# Fitting a minibinder to a basic patch on an oxidase-domain protein

The site posed a problem of mixed chemistry: an exposed phenylalanine lay among lysines and arginines, so a binder had to cover a hydrophobic ring while accommodating flexible, positively charged neighbours. The target was a pyridoxamine 5'-phosphate oxidase N-terminal domain-containing protein from Pseudomonadota.

Target sequence: MVSTNTVFDAFIQTHRWAVLTHLKRGGAPASSMVAYAVEGNSIVVSTPGKTFKRRAMERDPRVNLCVINNREPFNFVSIEGTVTIETERLEDSTRRVFENIEAVGYAVPENLGQWLKASDRVILRIAPKHFHGVIRSV

Starting minibinder, 75 residues: SPLDGLTEEEFAEAIEYMRAFLKEDFGVDVDPDASDEEVIAIFRRHAEKHLDGYFSFPQYLQEFVEEFLDAYAEQ

Predicted complex (target, then binder):
């Protein structure tokens, strides 16, 4: 369970795409599209480790993850939280994320451990704190 | 190029920032006698290895320039 609001939790558990917003040096927000997975009470995102957003999140771990379904009625759940950057034991979390997006053409790499090391991947682990959203029936 | 918008002074400092970035984040010591073009080529090669189709090198370089300018303005 990620959220005690059962409507929000069900939406988060059944979706895979989100807008991740982080804070740049000086506090300006920047956003990117990410795939995520739920792992226990946390949300995990796989991303390349040599990115400027990784550096920014090391400086300031406050983030927003806005989970979307990108079709009418444009439901969303906005998740305020903090991020921890993980650099080891990434295989299980990475597999969970890629399996959520396999149906749209993103396959789990054949040699996952080797690929993680060669690509210098990291896991962003988001600890949720606050939620808001709009969930409408179709 | 995202570098084309820099003044001559900013460009020289951006190349030095790029050398430091390569050392700190990629563990690459660029020859101190390397030309600016060689530094940029080395940066491209290492960045592309780690982007894995995430986004293009011009977009990555744009983010580099933005990070540089923010750091430069703090001095």
């Amino acid at each position: 369970m990620v959220s005690t609001n059962t409507v929000f939790d069900a939406f988060i558990q059944t979706h895979r795409w989100a807008v991740l917003t982080h804070l740049k040096r000086g506090g300006a927000p920047a956003s990117s599209m990410v795939a995520y997975a739920v792992e226990g009470n946390s949300i995990v995102v796989s991303t390349p480790g040599k990115t400027f957003k990784r550096r920014a999140m090391e400086r300031d771990p406050r983030v927003n993850l806005c989970v979307i379904n990108n079709r009418e009625p444009f439901n969303f759940v906005s998740i305020e939280g903090t991020v921890t950057i993980e650099t080891e034991r990434l295989e299980d979390s990475t597999r969970r994320v890629f399996e959520n997006i396999e149906a749209v053409g993103y396959a789990v790499p054949e040699n996952l451990g080797q690929w993680l090391k060669a690509s210098d991947r990291v896991i962003l682990r988001i600890a949720p704190k606050h939620f808001h959203g709009v969930i409408r029936s179709v | 190029s995202p570098l084309d918008g820099l003044t001559e002074e900013e460009f020289a400092e951006a190349i030095e920032y790029m050398r430091a970035f390569l050392k700190e984040d990629f563990g690459v010591d660029v020859d101190p006698d390397a030309s600016d073009e060689e530094v940029i080529a080395i940066f491209r090669r290492h960045a592309e290895k780690h982007l894995d189709g995430y986004f293009s090198f011009p977009q990555y370089l744009q983010e580099f320039v933005e990070e540089f300018l923010d750091a430069y303005a703090e001095q």

Every structure and effect reported here was computed, and none was measured.

At the start, binder Phe21 in helix 1 and Tyr60, Glu63, Phe64 and Glu67 in helix 3 surrounded target Phe52. Binder Asp25, Glu67 and Glu74 formed salt bridges with target arginines, while Tyr54, in the loop before helix 3, lay against target Pro48 and Thr51. Each trial modified the best design so far, called the parent.

## 1. His50 to Ser

Predicted binding strength for the Ser50 variant seemed level with the parent. The smaller loop residue still touched target Lys50 and added a hydrogen bond to target Asp120. That bond brought no evident advantage, and the change was not kept.

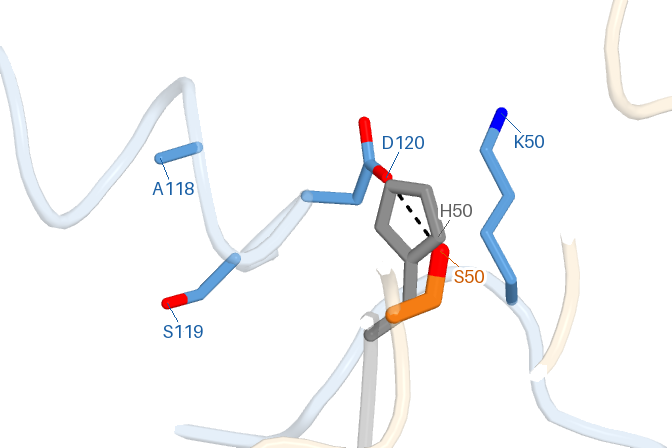
His50 to Ser near target Lys50 and Asp120, with the old side chain gray, the new one orange and target residues blue. Dashes in these pictures mark polar contacts in a single prediction; some don't hold up in repeat predictions, and the text doesn't count them.

## 2. Ala71 to Val

Against the target, the Val71 variant was predicted to perform on par with the parent. Valine in helix 3 rested on target Arg25, which alanine had only grazed, but binder Glu67 lost its salt bridges to target Arg25 and Arg59. Gain and loss may have cancelled, and alanine stayed.

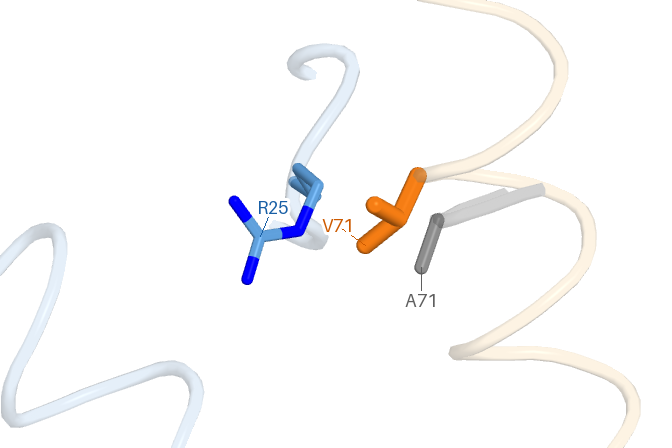
Ala71 to Val beside target Arg25.

## 3. Ile42 to Val

The Val42 variant's modelled grip was no tighter or looser than before. Neither side chain at this helix 2 position made lasting contact with the target, and the parent was retained.

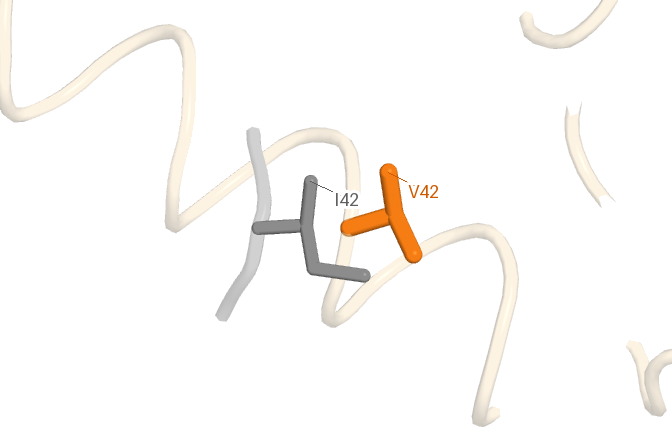
Ile42 to Val, with no target residue close enough to draw.

## 4. Lys49 to Trp

Computed binding strength for the Trp49 variant seemed lower than for the parent. Lys49, in helix 2, had no stable target partner, and the variant could not be placed reliably. The contacts did not explain the loss.

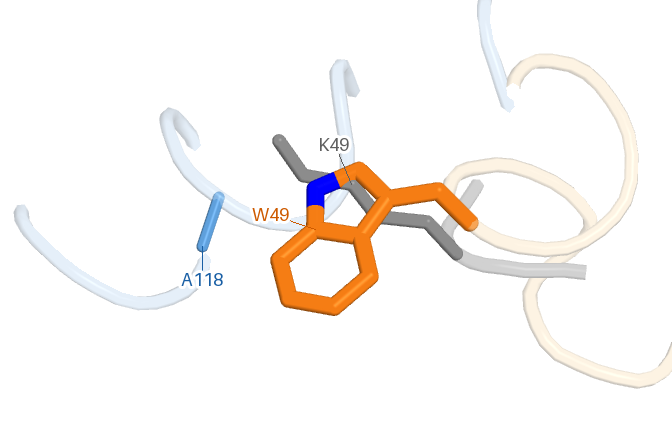
Lys49 to Trp near target Ala118.

## 5. Phe21 to Tyr, His50 to Asp and Glu67 to Lys

This variant was predicted to perform worse than the parent, and its position on the target was uncertain. Binder Phe21 had covered target Phe52 and Arg55, His50 had touched target Lys50, and Glu67 had paired with target Arg25 and Arg59. A lysine facing arginines may have been repelled, but no single change could be blamed.

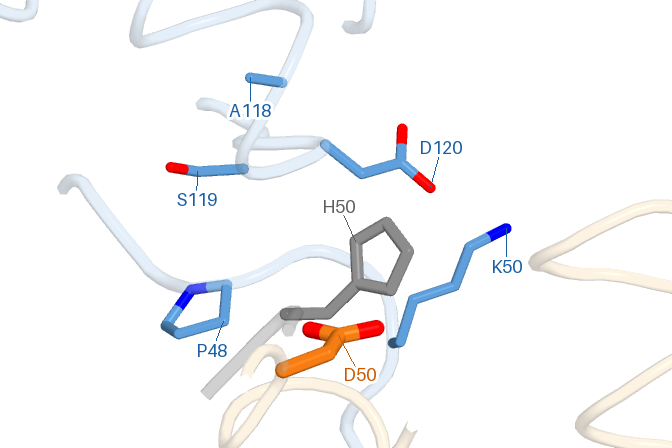
His50 to Asp, overlaid on the parent's pose, near target Pro48, Lys50 and Asp120.

## 6. Leu51 to Asp

The Asp51 variant's predicted grip was looser than before. The loop leucine had made no persistent target contact, and no dependable pose emerged for the variant. A charge may have disturbed the loop's own hydrophobic packing.

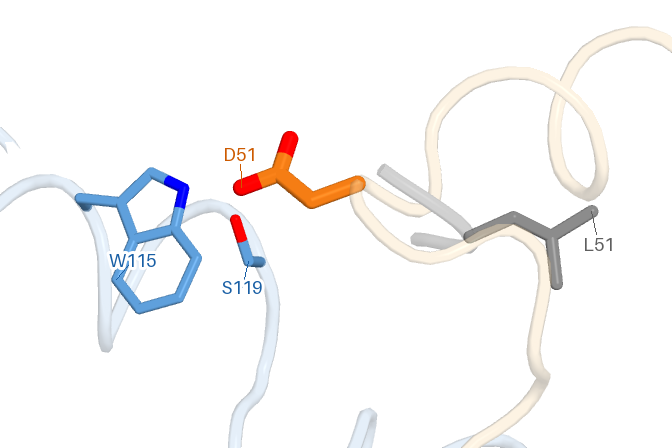
Leu51 to Asp, overlaid on the parent's pose, near target Trp115 and Ser119.

## 7. Tyr54 to Phe

Binding for the Phe54 variant was predicted to be weaker than for the parent. The loop tyrosine had rested on target Pro48 and Thr51 and hydrogen-bonded to target Lys53. Phenylalanine lacks only the hydroxyl, so that group probably helped seat the loop, although the variant's pose was too uncertain to confirm it.

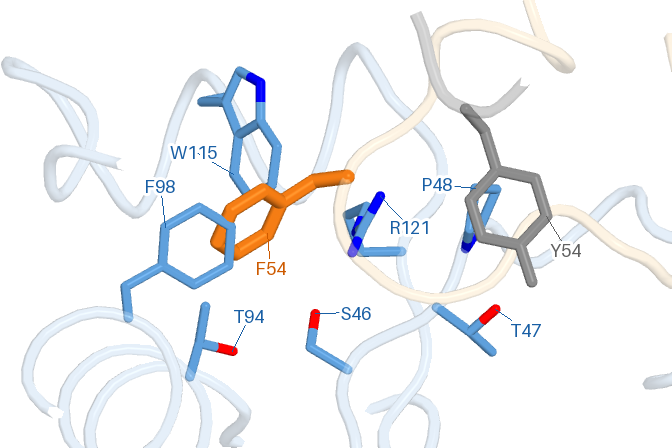
Tyr54 to Phe, overlaid on the parent's pose, near target Thr47, Pro48, Trp115 and Arg121.

## 8. Ala14 to Gly, Leu22 to Ile and Phe55 to Ala

In the prediction, this variant performed worse than the parent and found no convincing placement. Binder Ala14 and Leu22 in helix 1 and Phe55 in the loop had all lacked steady target contacts. The binder's fold may have suffered, since glycine favors helices less than alanine does, but the changes were not separated.

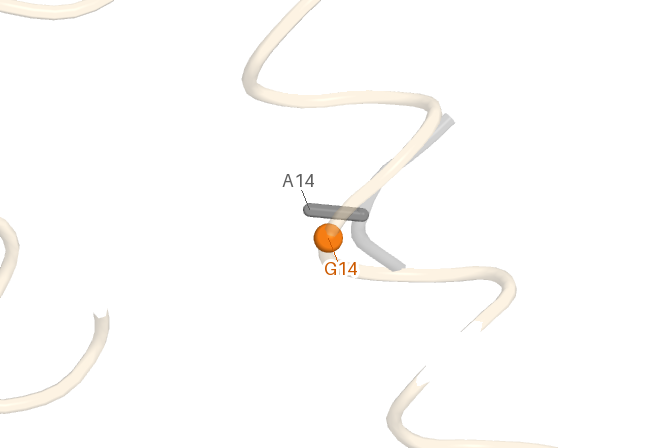
Ala14 to Gly, overlaid on the parent's pose, with no target residue in range.

## 9. Glu67 to Tyr

The Tyr67 variant's expected grip matched the parent's. This helix 3 residue stayed against target Phe52 and traded its bridges to target Arg25 and Arg59 for a hydrogen bond to His22 and packing on Lys24. Binder Asp70 gained contact with target Lys24 and hydrogen bonds to the backbone of Arg25 and Gly26, while binder Glu74 lost its bridge to target Arg25. The exchange seemed even and was not kept.

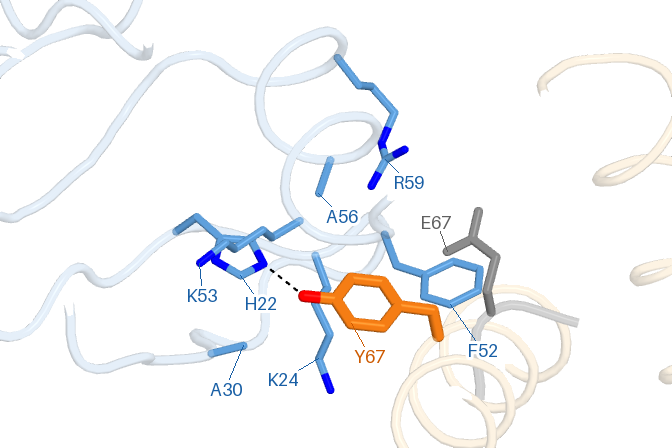
Glu67 to Tyr among target His22, Lys24, Phe52 and Arg59.

## 10. Asp25 to Glu, Asp52 to Glu and Gly53 to Glu

Predicted binding strength for this variant seemed higher than for the parent, and all three changes were carried forward. In helix 1, Glu25 kept the backbone hydrogen bond to target Lys50 and the bridge to Arg55, while also lying along Arg55 and pairing with Arg54. In the loop, binder Asp52 had only brushed target Trp115 and Ser119, whereas Glu52 settled on target Pro48. Binder position 53 still had no steady partner.

Elsewhere, binder His50 gained contact with target Asp120, Tyr60 lost its hydrogen bond to the target Lys50 backbone, and Glu67 lost its bridge to target Arg25. Glutamate's longer reach plausibly helped, but the credit belonged to the set.

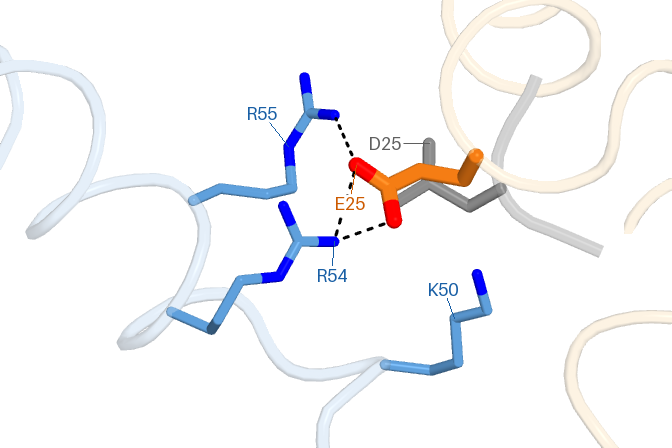
Asp25 to Glu beside target Lys50, Arg54 and Arg55.

## 11. Phe55 to Pro

Against the target, the Pro55 variant was predicted to perform far better than the parent, which it replaced. Neither residue held a target contact, but the neighbouring loop residues engaged: binder Glu52 bridged to target Arg121, Glu53 met target Pro48, and Tyr54 regained target Thr51. Proline restricts the backbone and may have held the loop in a shape suited to this surface.

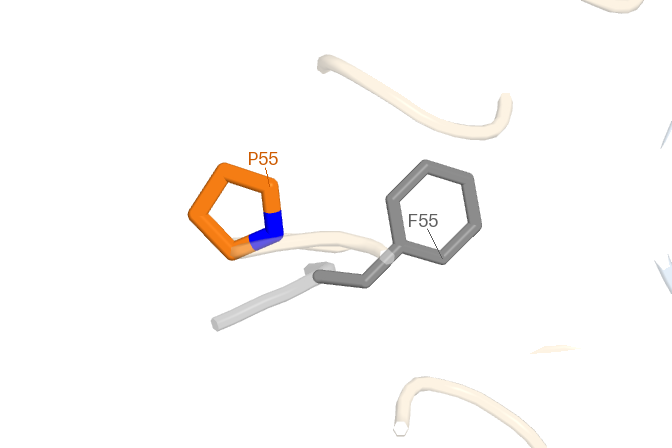
Phe55 to Pro, with no target residue close enough to draw.

## 12. Phe26 to Trp

The Trp26 variant's computed grip was far looser than before. The larger ring in helix 1 pressed on target Lys50, which phenylalanine had scarcely reached. However, binder Glu25 lost its bridge to target Arg54, and binder Tyr54 lost both its contact with target Thr51 and a hydrogen bond to the target Phe52 backbone. The bulk seemed to displace more valuable interactions.

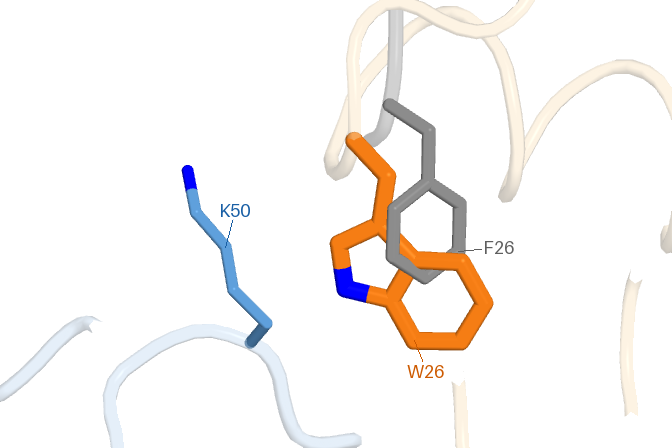
Phe26 to Trp beside target Lys50.

## 13. Glu74 to Lys

Modelled binding strength for the Lys74 variant was far lower than for the parent. Near the end of helix 3, Glu74 had lain against target Arg25 and formed a salt bridge with it. The variant had no reliable pose, consistent with losing that attraction and perhaps adding repulsion.

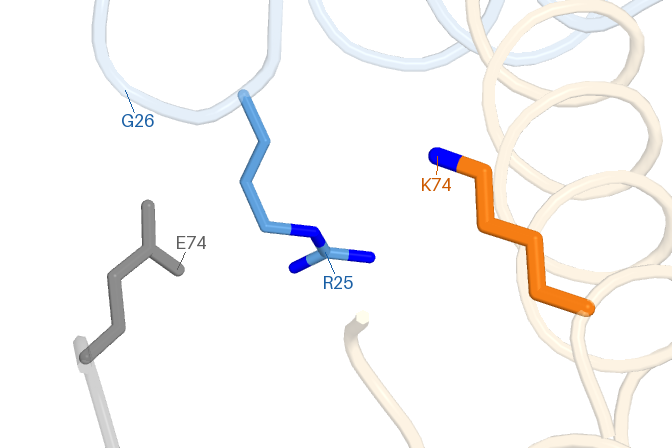
Glu74 to Lys, overlaid on the parent's pose, near target Arg25 and Gly26.

## 14. Glu74 to Leu

The Leu74 variant was also predicted to perform far worse than the parent, again without a trustworthy placement. Leucine could offer target Arg25 packing but no charge. Together with trial 13, this suggested that the acid itself mattered in this parent, although the starting design had tolerated losing the bridge amid the new contacts of trial 9.

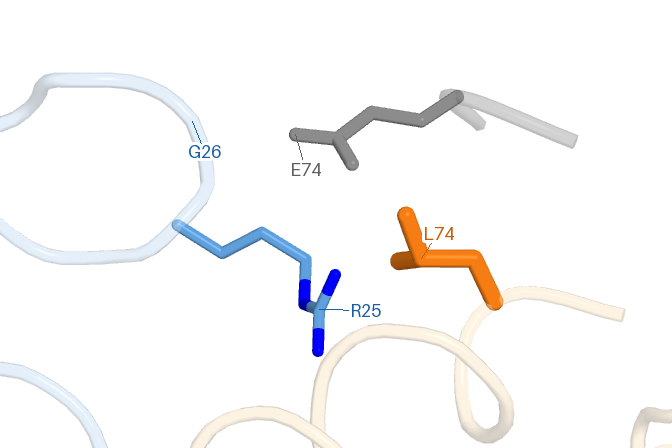
Glu74 to Leu, overlaid on the parent's pose, near target Arg25 and Gly26.

## 15. Glu53 to Trp, Tyr60 to Met and Glu67 to Gln

This variant's predicted grip was far looser than before, and its pose was unresolved. Binder Glu53 had touched target Pro48 and Thr51, Tyr60 and Glu67 had flanked target Phe52, and Glu67 had by then paired with target Arg55. Two acids and an aromatic ring were removed together, so their separate costs remained unknown.

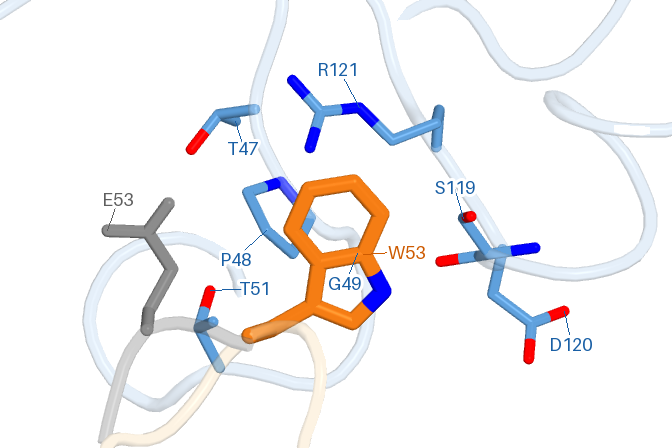
Glu53 to Trp, overlaid on the parent's pose, near target Thr47, Pro48 and Thr51.

## 16. Pro58 to Glu

Computed binding strength for the Glu58 variant seemed higher than for the parent, and the change was kept. Neither residue at this early helix 3 position held a target contact, but binder Glu66 gained a salt bridge to target Lys24. Replacing proline may have adjusted the helix, or the added negative charge may have suited the basic site.

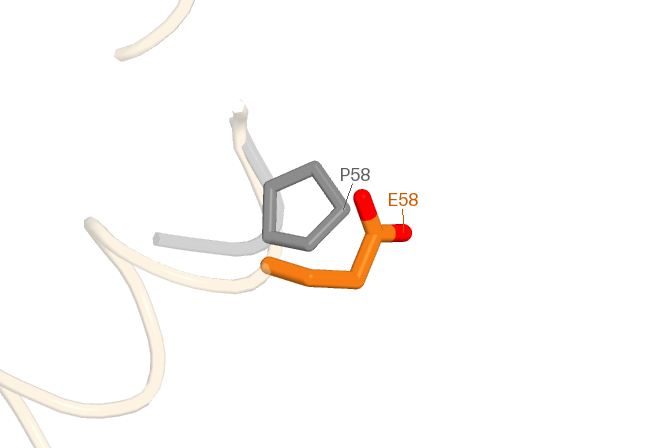
Pro58 to Glu, with no target residue in range.

## 17. Phe21 to Ala, Glu25 to Arg and His50 to Asp

Against the target, this variant was predicted to perform far worse than the parent, with no dependable pose. It removed the ring covering target Phe52 and Arg55, reversed the charge facing target Arg54 and Arg55, and replaced the histidine against target Lys50. Any of these could have contributed.

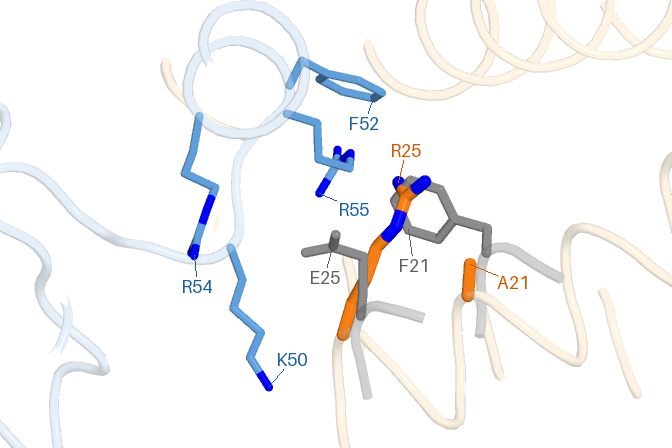
Glu25 to Arg and Phe21 to Ala near target Lys50, Phe52, Arg54 and Arg55.

## 18. Phe21 to Thr, Phe26 to Tyr and Glu53 to Asp

This variant's modelled grip was far looser than before, and its placement was doubtful. Binder Phe21 again lost its ring, while Phe26, which had only skimmed target Lys50, gained a hydroxyl. Binder Glu53 had hydrogen-bonded to target Thr47, rested on Pro48 and paired with Lys53. Aspartate might have fallen short of those partners, but its effect was not isolated.

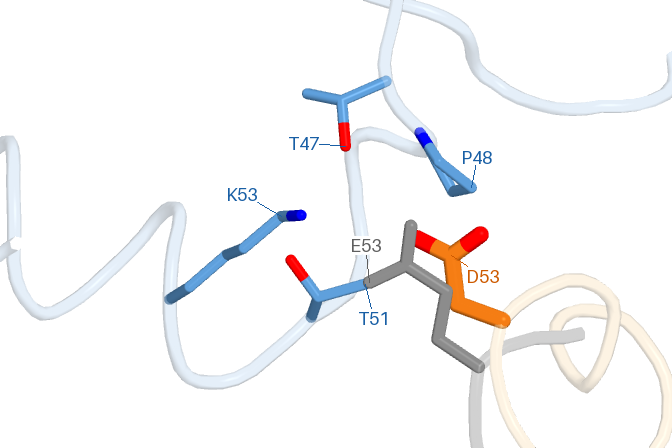
Glu53 to Asp near target Thr47, Pro48, Thr51 and Lys53.

## 19. Glu67 to Asp

Predicted binding strength for the Asp67 variant seemed lower than for the parent. The shorter acid still touched target Phe52 but bridged to target Arg25 and Arg59 instead of Arg55. Binder Tyr17 gained a hydrogen bond to target Arg25, while binder Glu66 and Glu74 lost their bridges to target Lys24 and Arg25. Although charge was conserved, the rearranged pairing appeared less favorable.

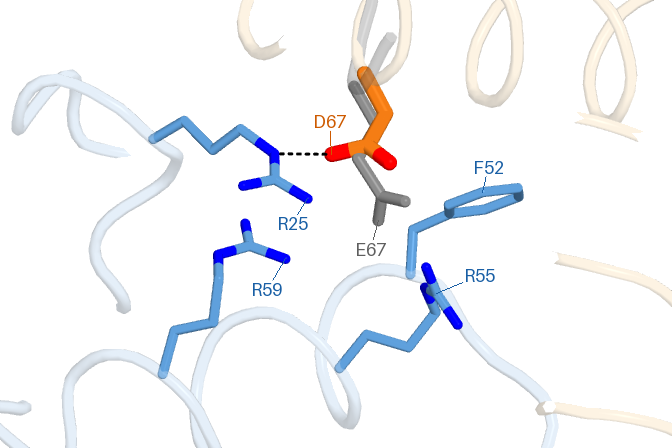
Glu67 to Asp among target Arg25, Phe52, Arg55 and Arg59.

## The resulting design

The best design came from trial 16 and carried Asp25 to Glu, Asp52 to Glu, Gly53 to Glu, Phe55 to Pro and Pro58 to Glu. It was predicted to bind far better than the start, with a confidently modelled interface.

Final sequence: SPLDGLTEEEFAEAIEYMRAFLKEEFGVDVDPDASDEEVIAIFRRHAEKHLEEYPSFEQYLQEFVEEFLDAYAEQ

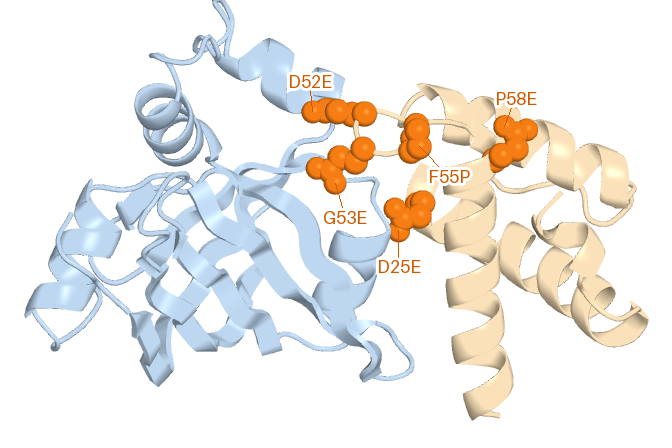
The final complex, with the target pale blue, the binder pale orange and side chains that differ from the start as orange spheres.

## What this target wants from a binder

The predictions favored a hydrophobic centre with an acidic rim. Binder Phe21, Tyr54, Tyr60 and Phe64 supplied rings around target Phe52, supported by Glu63 and Glu67. Binder glutamates met the surrounding positive charges: Glu24, Glu25 and Glu67 at target Arg55, Glu25 also at target Arg54, Glu66 at target Lys24, and Glu74 at target Arg25.

In the binder's loop, the favored arrangement had Glu52 and Glu53 over target Pro48, reaching target Arg121 and Lys53, with a tyrosine at 54. Proline at 55 and glutamate at 58 each improved predicted binding without a steady target contact of their own.

The predictions disfavored replacing the binder's acid at 74, shortening the one at 67, removing the hydroxyl at 54, and placing aspartate at 51 or tryptophan at 26 or 49. An added contact often brought no predicted gain, particularly when existing salt bridges were lost along with it.